Mutational analysis of a minibinder against a MazG-like protein

Target, a MazG-like family protein from Bacillota (possibly a single domain): MEVLLPKSVIDELDKAVCYILTSAKSYVDEPRSYVPMRLLESASIILDILSIYDNKYLWLNEEINRIKLLPLESEAEYLREIDIILTRLIESY

Starting binder, 87 residues: MALSKSKKKAIVKFVKDNPDDVAGMTLDDLLDALADNGIDLSDDEKAALRAIWRKALEAANLRDPDIALSGKFKKMFVDKFIEFLEQ

Backbone model:
């Protein structure tokens, strides 16, 4: 079955690509702790798009948004929280 | 509880005296550095500072590619952190 993406979805994916590329450049000038925050933000941008079409992504997007600033607050707290999220995600497959 | 005005002023002075260092810190790093400099915060005060830290990170406009391309996110974050502490 052929699936055509709406223009609005393509535009949002284009913004996601732009953010990922700028994040890939920014790591040169940013502390190491910023890397996980930018990766989580990238995931959230994509999950925002996916959640329009399928509510199975809503829990993951909520959890990612809840923790995405933790890497710049407490590494230990971030590692505990991301391990919990990843365990749940892997178990859902 | 909110941070007292005197503690906010002390934190602002520390940040303004060490802006490049603070830009590279996590909040935990900042809390340790403040304690090393005689600025001890209660758990409630740490929570208030954490809220301001988060607000400044969000205000530096994390998703704006123009800010990322300019290489100025760290400076904008520190400037916002100072701005919100001074409110």
């Amino acid at each position: 079955m052929e699936v055509l993406l709406p223009k609005s979805v393509i535009d949002e994916l284009d913004k996601a690509v732009c953010y990922i590329l700028t994040s890939a450049k920014s790591y040169v000038d940013e502390p190491r702790s910023y890397v996980p925050m930018r990766l989580l933000e990238s995931a959230s941008i994509i999950l925002d798009i996916l959640s329009i079409y399928d509510n199975k992504y809503l829990w993951l997007n909520e959890e990612i948004n809840r923790i995405k600033l933790l890497p710049l607050e407490s590494e230990a707290e971030y590692l505990r929280e991301i391990d919990i999220i990843l365990t749940r995600l892997i178990e859902s497959y | 509880m909110a941070l007292s005005k005197s503690k906010k002023k002390a934190i602002v002075k520390f940040v303004k005296d060490n802006p490049d260092d603070v830009a590279g810190m996590t909040l935990d790093d900042l809390l340790d550095a403040l304690a090393d400099n005689g600025i001890d915060l209660s758990d409630d005060e740490k929570a208030a500072l954490r809220a301001i830290w988060r607000k400044a990170l969000e205000a530096a406009n994390l998703r704006d590619p123009d800010i990322a391309l300019s290489g100025k996110f760290k400076k904008m974050f520190v400037d916002k952190f100072i701005e919100f502490l001074e409110q």

The site was largely helical. At one end, target Leu69, Leu72, Glu73 and Glu77 met binder residues 26–28 and helix 4. Target Glu41 and Asp48 paired with binder Arg63, while target Cys18, Thr22, Pro31, Tyr34 and Met37 supported binder helices 5 and 6.

All structures and mutational effects were inferred by computation, and none was measured. Each mutant was built from and compared with the best design so far, called the template. Mutations are always in the binder.

1. Thr26Ile changed a loop residue that rested against target Leu72 and Glu73. Next to the template, this mutant was predicted to bind better, and it became the new template. Ile26 kept both contacts and also reached target Ser74. Replacing a hydroxyl with hydrocarbon probably suited the nonpolar side chain of target Leu72.

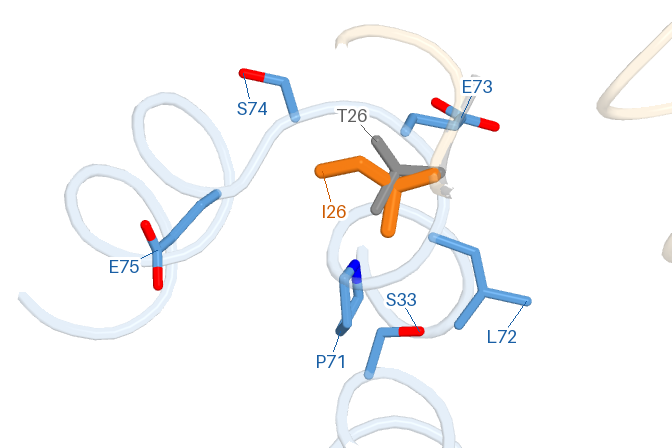
Thr26Ile near target Leu72, Glu73 and Ser74, with the old side chain in gray, the new one in orange and target residues in blue. Here and below, any dashes link polar atoms that lie close in one sampled model; a bond that most other predictions lack is treated as absent in the text.

2. Lys74Arg altered a helix 6 residue lying against target Pro31 and Tyr34. The prediction was for little change in binding, and the template stood. Arg74 retained these contacts and hydrogen-bonded to the backbone of target Asp29. Either long, basic side chain apparently served here.

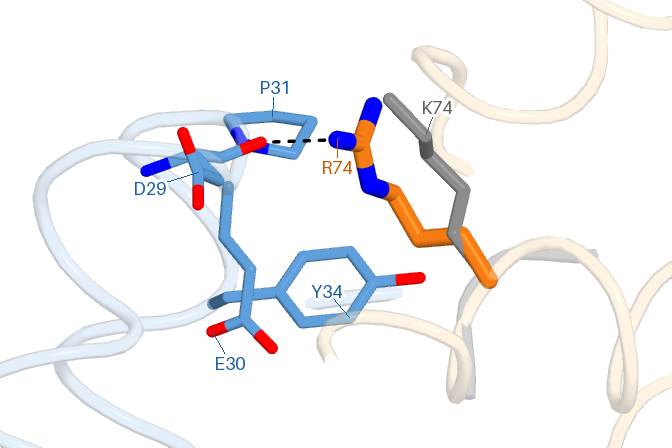
Lys74Arg with target Asp29, Pro31 and Tyr34.

3. Leu62Glu replaced a loop leucine packed against target Met37 and Arg38. Here the mutation was predicted to keep binding steady, and it was not retained. Glu62 gave up that packing and only grazed target Tyr19, while binder Asn61 gained a hydrogen bond to target Glu41. The leucine's contacts seemed dispensable, or were offset by such adjustments.

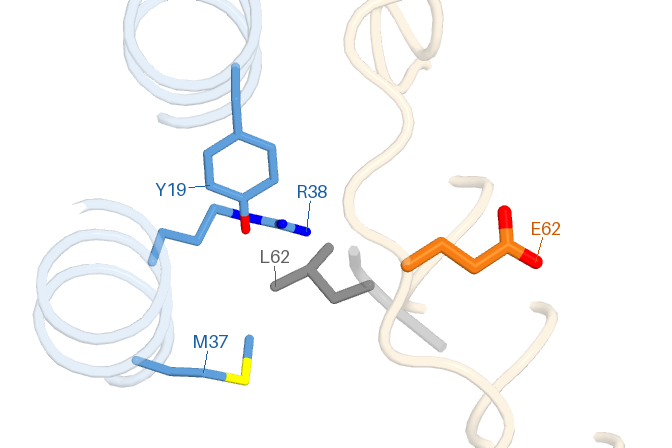
Leu62Glu with target Tyr19, Met37 and Arg38.

4. Leu69Ser shortened a helix 5 side chain that touched target Thr22. Relative to the template, modelled binding improved, and the mutation was carried forward. Ser69 still touched target Thr22, and its backbone formed a hydrogen bond with target Lys25. A small, polar residue may have let the helix settle more comfortably against this polar surface.

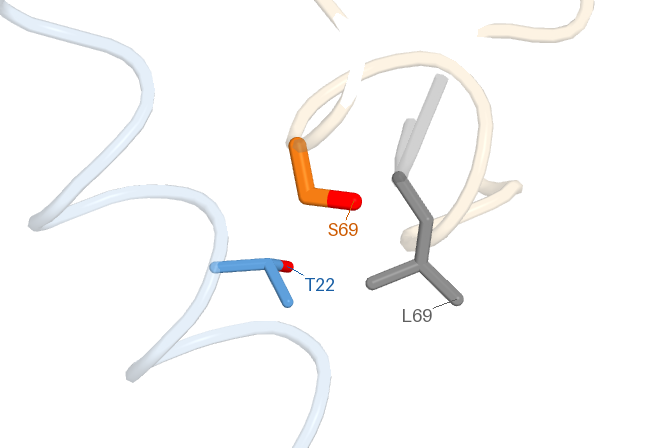
Leu69Ser beside target Thr22.

5. Trp53Ala removed a helix 4 side chain that hydrogen-bonded to the backbone of target Leu72. The predicted effect was a large loss of binding, and the mutant was discarded. Ala53 made no stable target contact, and binder Ile26 and Arg50 lost contacts with target Glu73. The indole ring probably both donated the hydrogen bond and braced the surrounding residues.

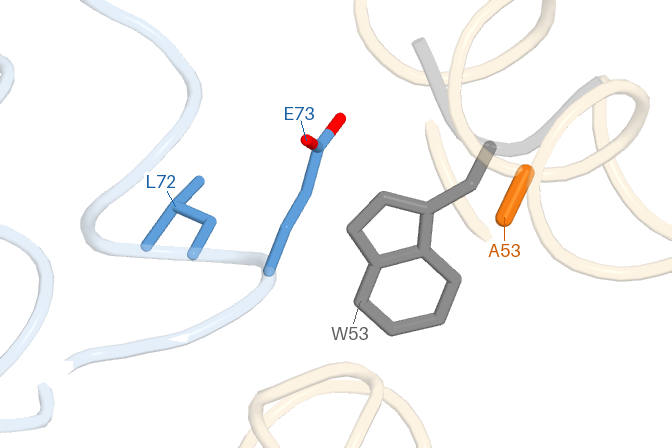
Trp53Ala with target Leu72 and Glu73.

6. Phe77Leu changed a helix 6 residue in marginal contact with target Tyr34. In this case computed binding held roughly level, leaving the template unchanged. Leu77 was equally peripheral, which suggested that the interface did not need an aromatic ring there.

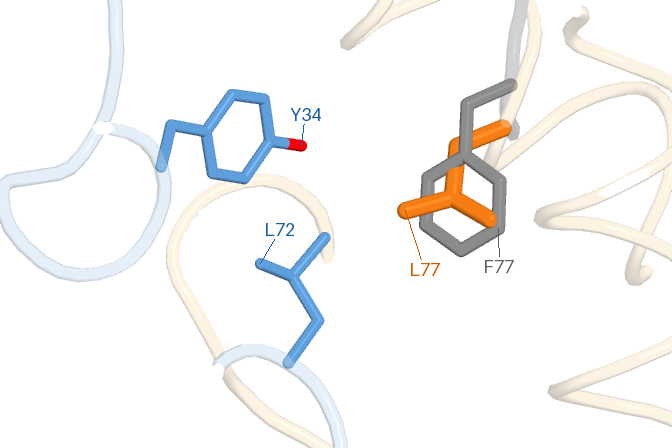
Phe77Leu with target Tyr34 and Leu72.

7. Ala23Met and Arg54Phe were introduced together. Ala23, in helix 2, brushed target Pro31 and Tyr34, while Arg54, in helix 4, lay against target Leu69 and Glu73 and formed a salt bridge with the latter. Compared with the template, the double mutant was predicted to bind far worse and was dropped. It could not be placed reliably on the target. Loss of the salt bridge or crowding by methionine could have been responsible, but the two were not separated.

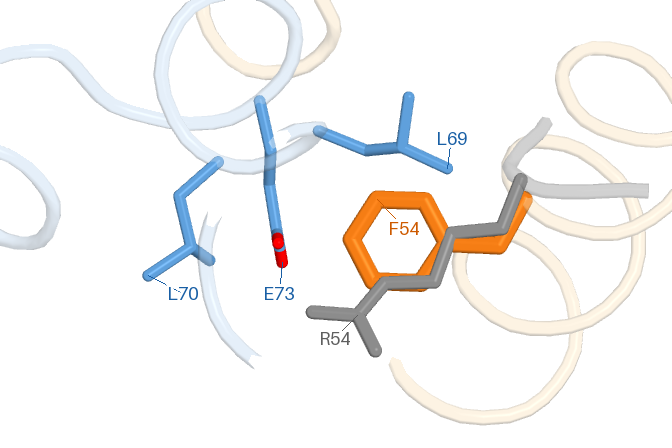
Arg54Phe with target Leu69, Leu70 and Glu73.

8. Arg54Glu reversed the charge of the same arginine, the partner of target Glu73. The prediction was a sharp reduction in binding, so Arg54 stayed. Glu54 still touched target Leu69 and Glu73, but an attractive ion pair had become two neighboring negative charges. Both mutants lacking Arg54 had fared badly, consistent with a need for positive charge at this acidic patch.

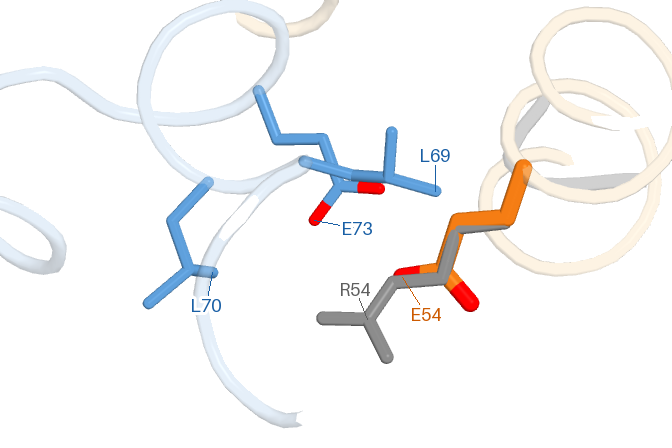
Arg54Glu with target Leu69, Leu70 and Glu73.

9. Ala68Val was combined with Lys74Arg. Ala68, in helix 5, only skimmed target Ser26, Glu30 and Arg38, and Lys74 rested on target Pro31. Here the pair was predicted to raise binding, and both mutations entered the template. Val68 packed against target Tyr19, Thr22 and Arg38, with a backbone hydrogen bond to target Ser26. Arg74 contacted target Pro31 and Tyr34 and bonded to the target's Asp29 backbone. Because Lys74Arg had been neutral in an earlier template, better filling of the space by valine was a plausible cause, although Ala68Val was never tested alone.

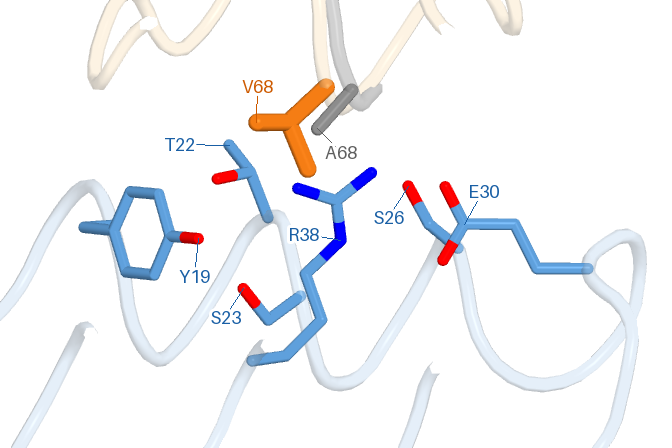
Ala68Val with target Tyr19, Thr22, Ser26 and Arg38.

10. Asp66Pro changed a helix 5 residue that had no persistent target contact. Next to the template, this mutant was expected to bind far more weakly and was set aside. Pro66 touched target Tyr19, Thr22, Ser23, Ser26 and Arg38, but binder Val68 lost target Tyr19, and hydrogen bonds from binder Ala23 and Asn61 disappeared. Proline restricts the backbone and lacks an amide hydrogen, so its new contacts probably reflected an unfavorable rearrangement.

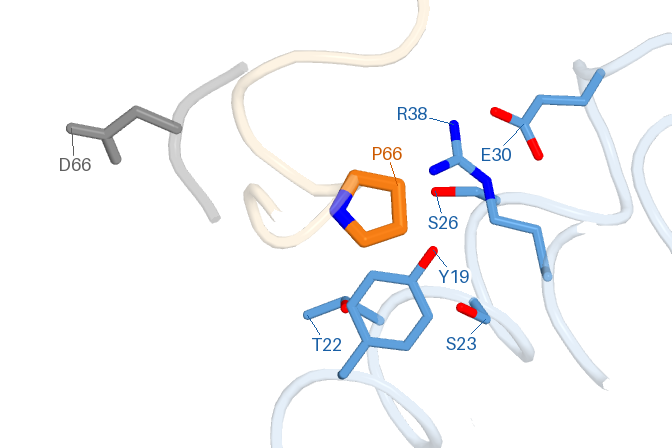
Asp66Pro, with the old binder laid onto the new pose, near target Tyr19, Thr22, Ser23, Ser26 and Arg38.

11. Leu27Phe enlarged a helix 3 residue that touched target Glu73 and shared a backbone-to-backbone hydrogen bond with target Leu72. No clear effect on binding was predicted, and leucine was kept. Phe27 preserved both interactions, as might be expected where the hydrogen bond uses no side-chain atoms.

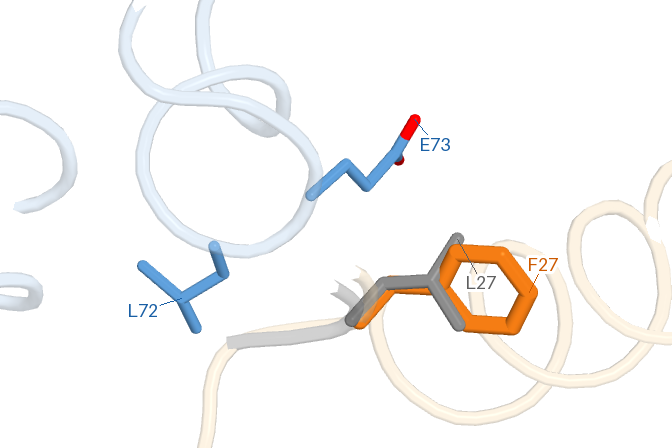
Leu27Phe with target Leu72 and Glu73.

12. Val12Ala trimmed a helix 1 residue with no lasting target contact. Here modelled binding stayed about the same, as did the template. Ala12 also lay away from the target, and the fold apparently tolerated the smaller side chain.

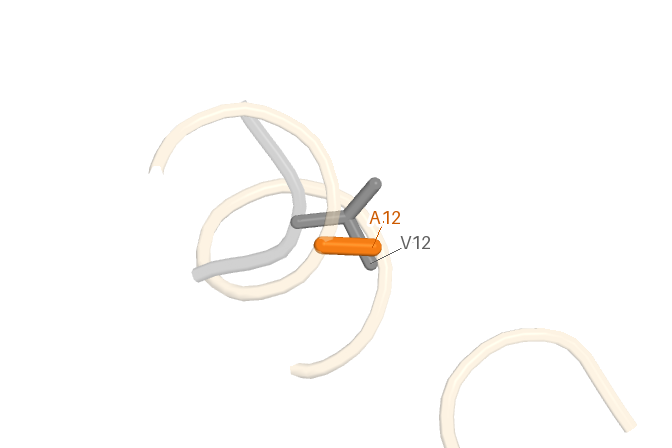
Val12Ala, with no target residue close enough to be drawn.

13. Leu27Phe and Asp66Pro were paired, changing one residue that contacted target Leu72 and Glu73 and one without a stable contact. Against the template, predicted binding was far worse, and neither mutation was adopted. No dependable bound arrangement emerged. The single mutants pointed to the proline as the likely cause.

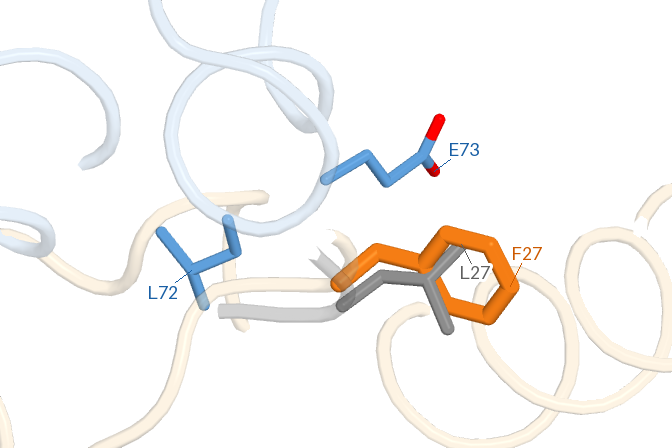
Leu27Phe near target Leu72 and Glu73, with the mutant laid onto the earlier design's pose.

14. Asp66Pro and Ile67Pro replaced adjacent helix 5 residues, neither of which contacted the target consistently. The computed outcome was a severe drop in binding, and the template was retained. The position of this mutant on the target was also uncertain. Consecutive prolines may have distorted the helix that presented Val68 and Ser69.

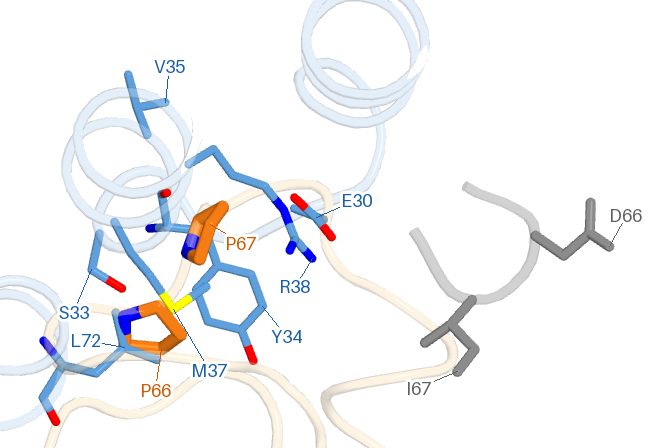
Asp66Pro and Ile67Pro near target Glu30, Tyr34, Met37 and Arg38, with the mutant laid onto the earlier design's pose.

15. Ile67Pro was then made alone, at a position without a steady target contact. Here the mutation was predicted to lower binding greatly and was not kept. Pro67 touched target Thr22 while binder Pro65 lost that contact, and the hydrogen bonds from binder Ala23 and Asn61 again vanished. As at position 66, proline seemed to disturb the seating of helix 5.

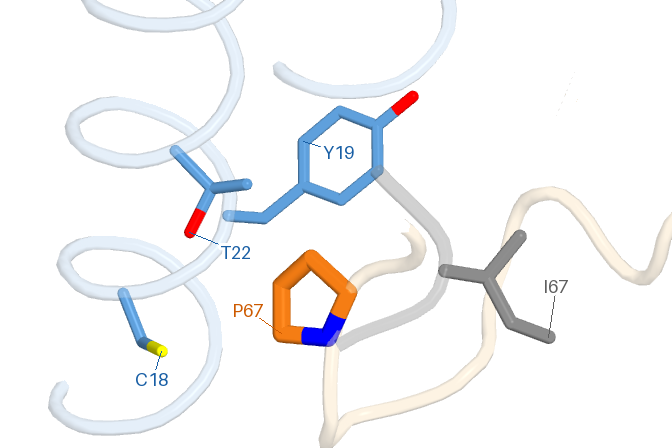
Ile67Pro with target Cys18, Tyr19 and Thr22.

16. Glu45Asp in helix 4 and Met76Lys in helix 6 changed two residues that made no regular contact with the target. Next to the template, the mutant was predicted to bind worse and was rejected. Neither new residue engaged the target, yet binder Ala23, Asn61 and Pro65 lost interactions. Direct contacts did not explain the result. An effect on the binder's fold was possible but could not be assigned to either mutation.

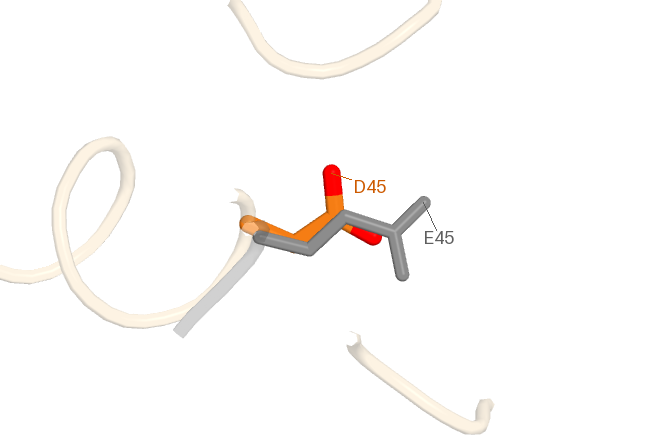
Glu45Asp, with no target residue close enough to be drawn.

The best design was mutant 9, which carried Thr26Ile, Ala68Val, Leu69Ser and Lys74Arg. Its interface was modelled with confidence, and it was predicted to bind far better than the starting design.

Final binder: MALSKSKKKAIVKFVKDNPDDVAGMILDDLLDALADNGIDLSDDEKAALRAIWRKALEAANLRDPDIVSSGKFRKMFVDKFIEFLEQ

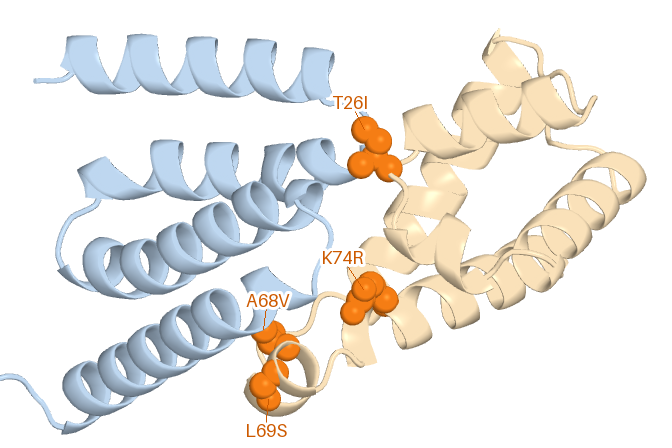
The final complex, with the target in pale blue, the binder in pale orange and side chains that differ from the start as orange spheres.

Overall, the predictions favored a binder that gripped target Leu72 and Glu73 with Trp53 as a bulky hydrogen-bond donor, a positive Arg54, a hydrophobic Ile26 and the backbone of residues 27 and 28. Binder Arg50 and Arg63 answered further target acids, Glu77, Glu41 and Asp48, although neither was tested by mutation. Against the target helix bearing Tyr19, Thr22 and Ser26, compact side chains were preferred: serine at binder position 69 and probably valine at 68. Near target Pro31 and Tyr34, position 74 accepted lysine or arginine, and binder positions 12, 27, 62 and 77 tolerated the substitutions tried. The predictions argued against truncating Trp53, placing an acid opposite target Glu73, or putting proline at binder position 66 or 67, even where it added contacts.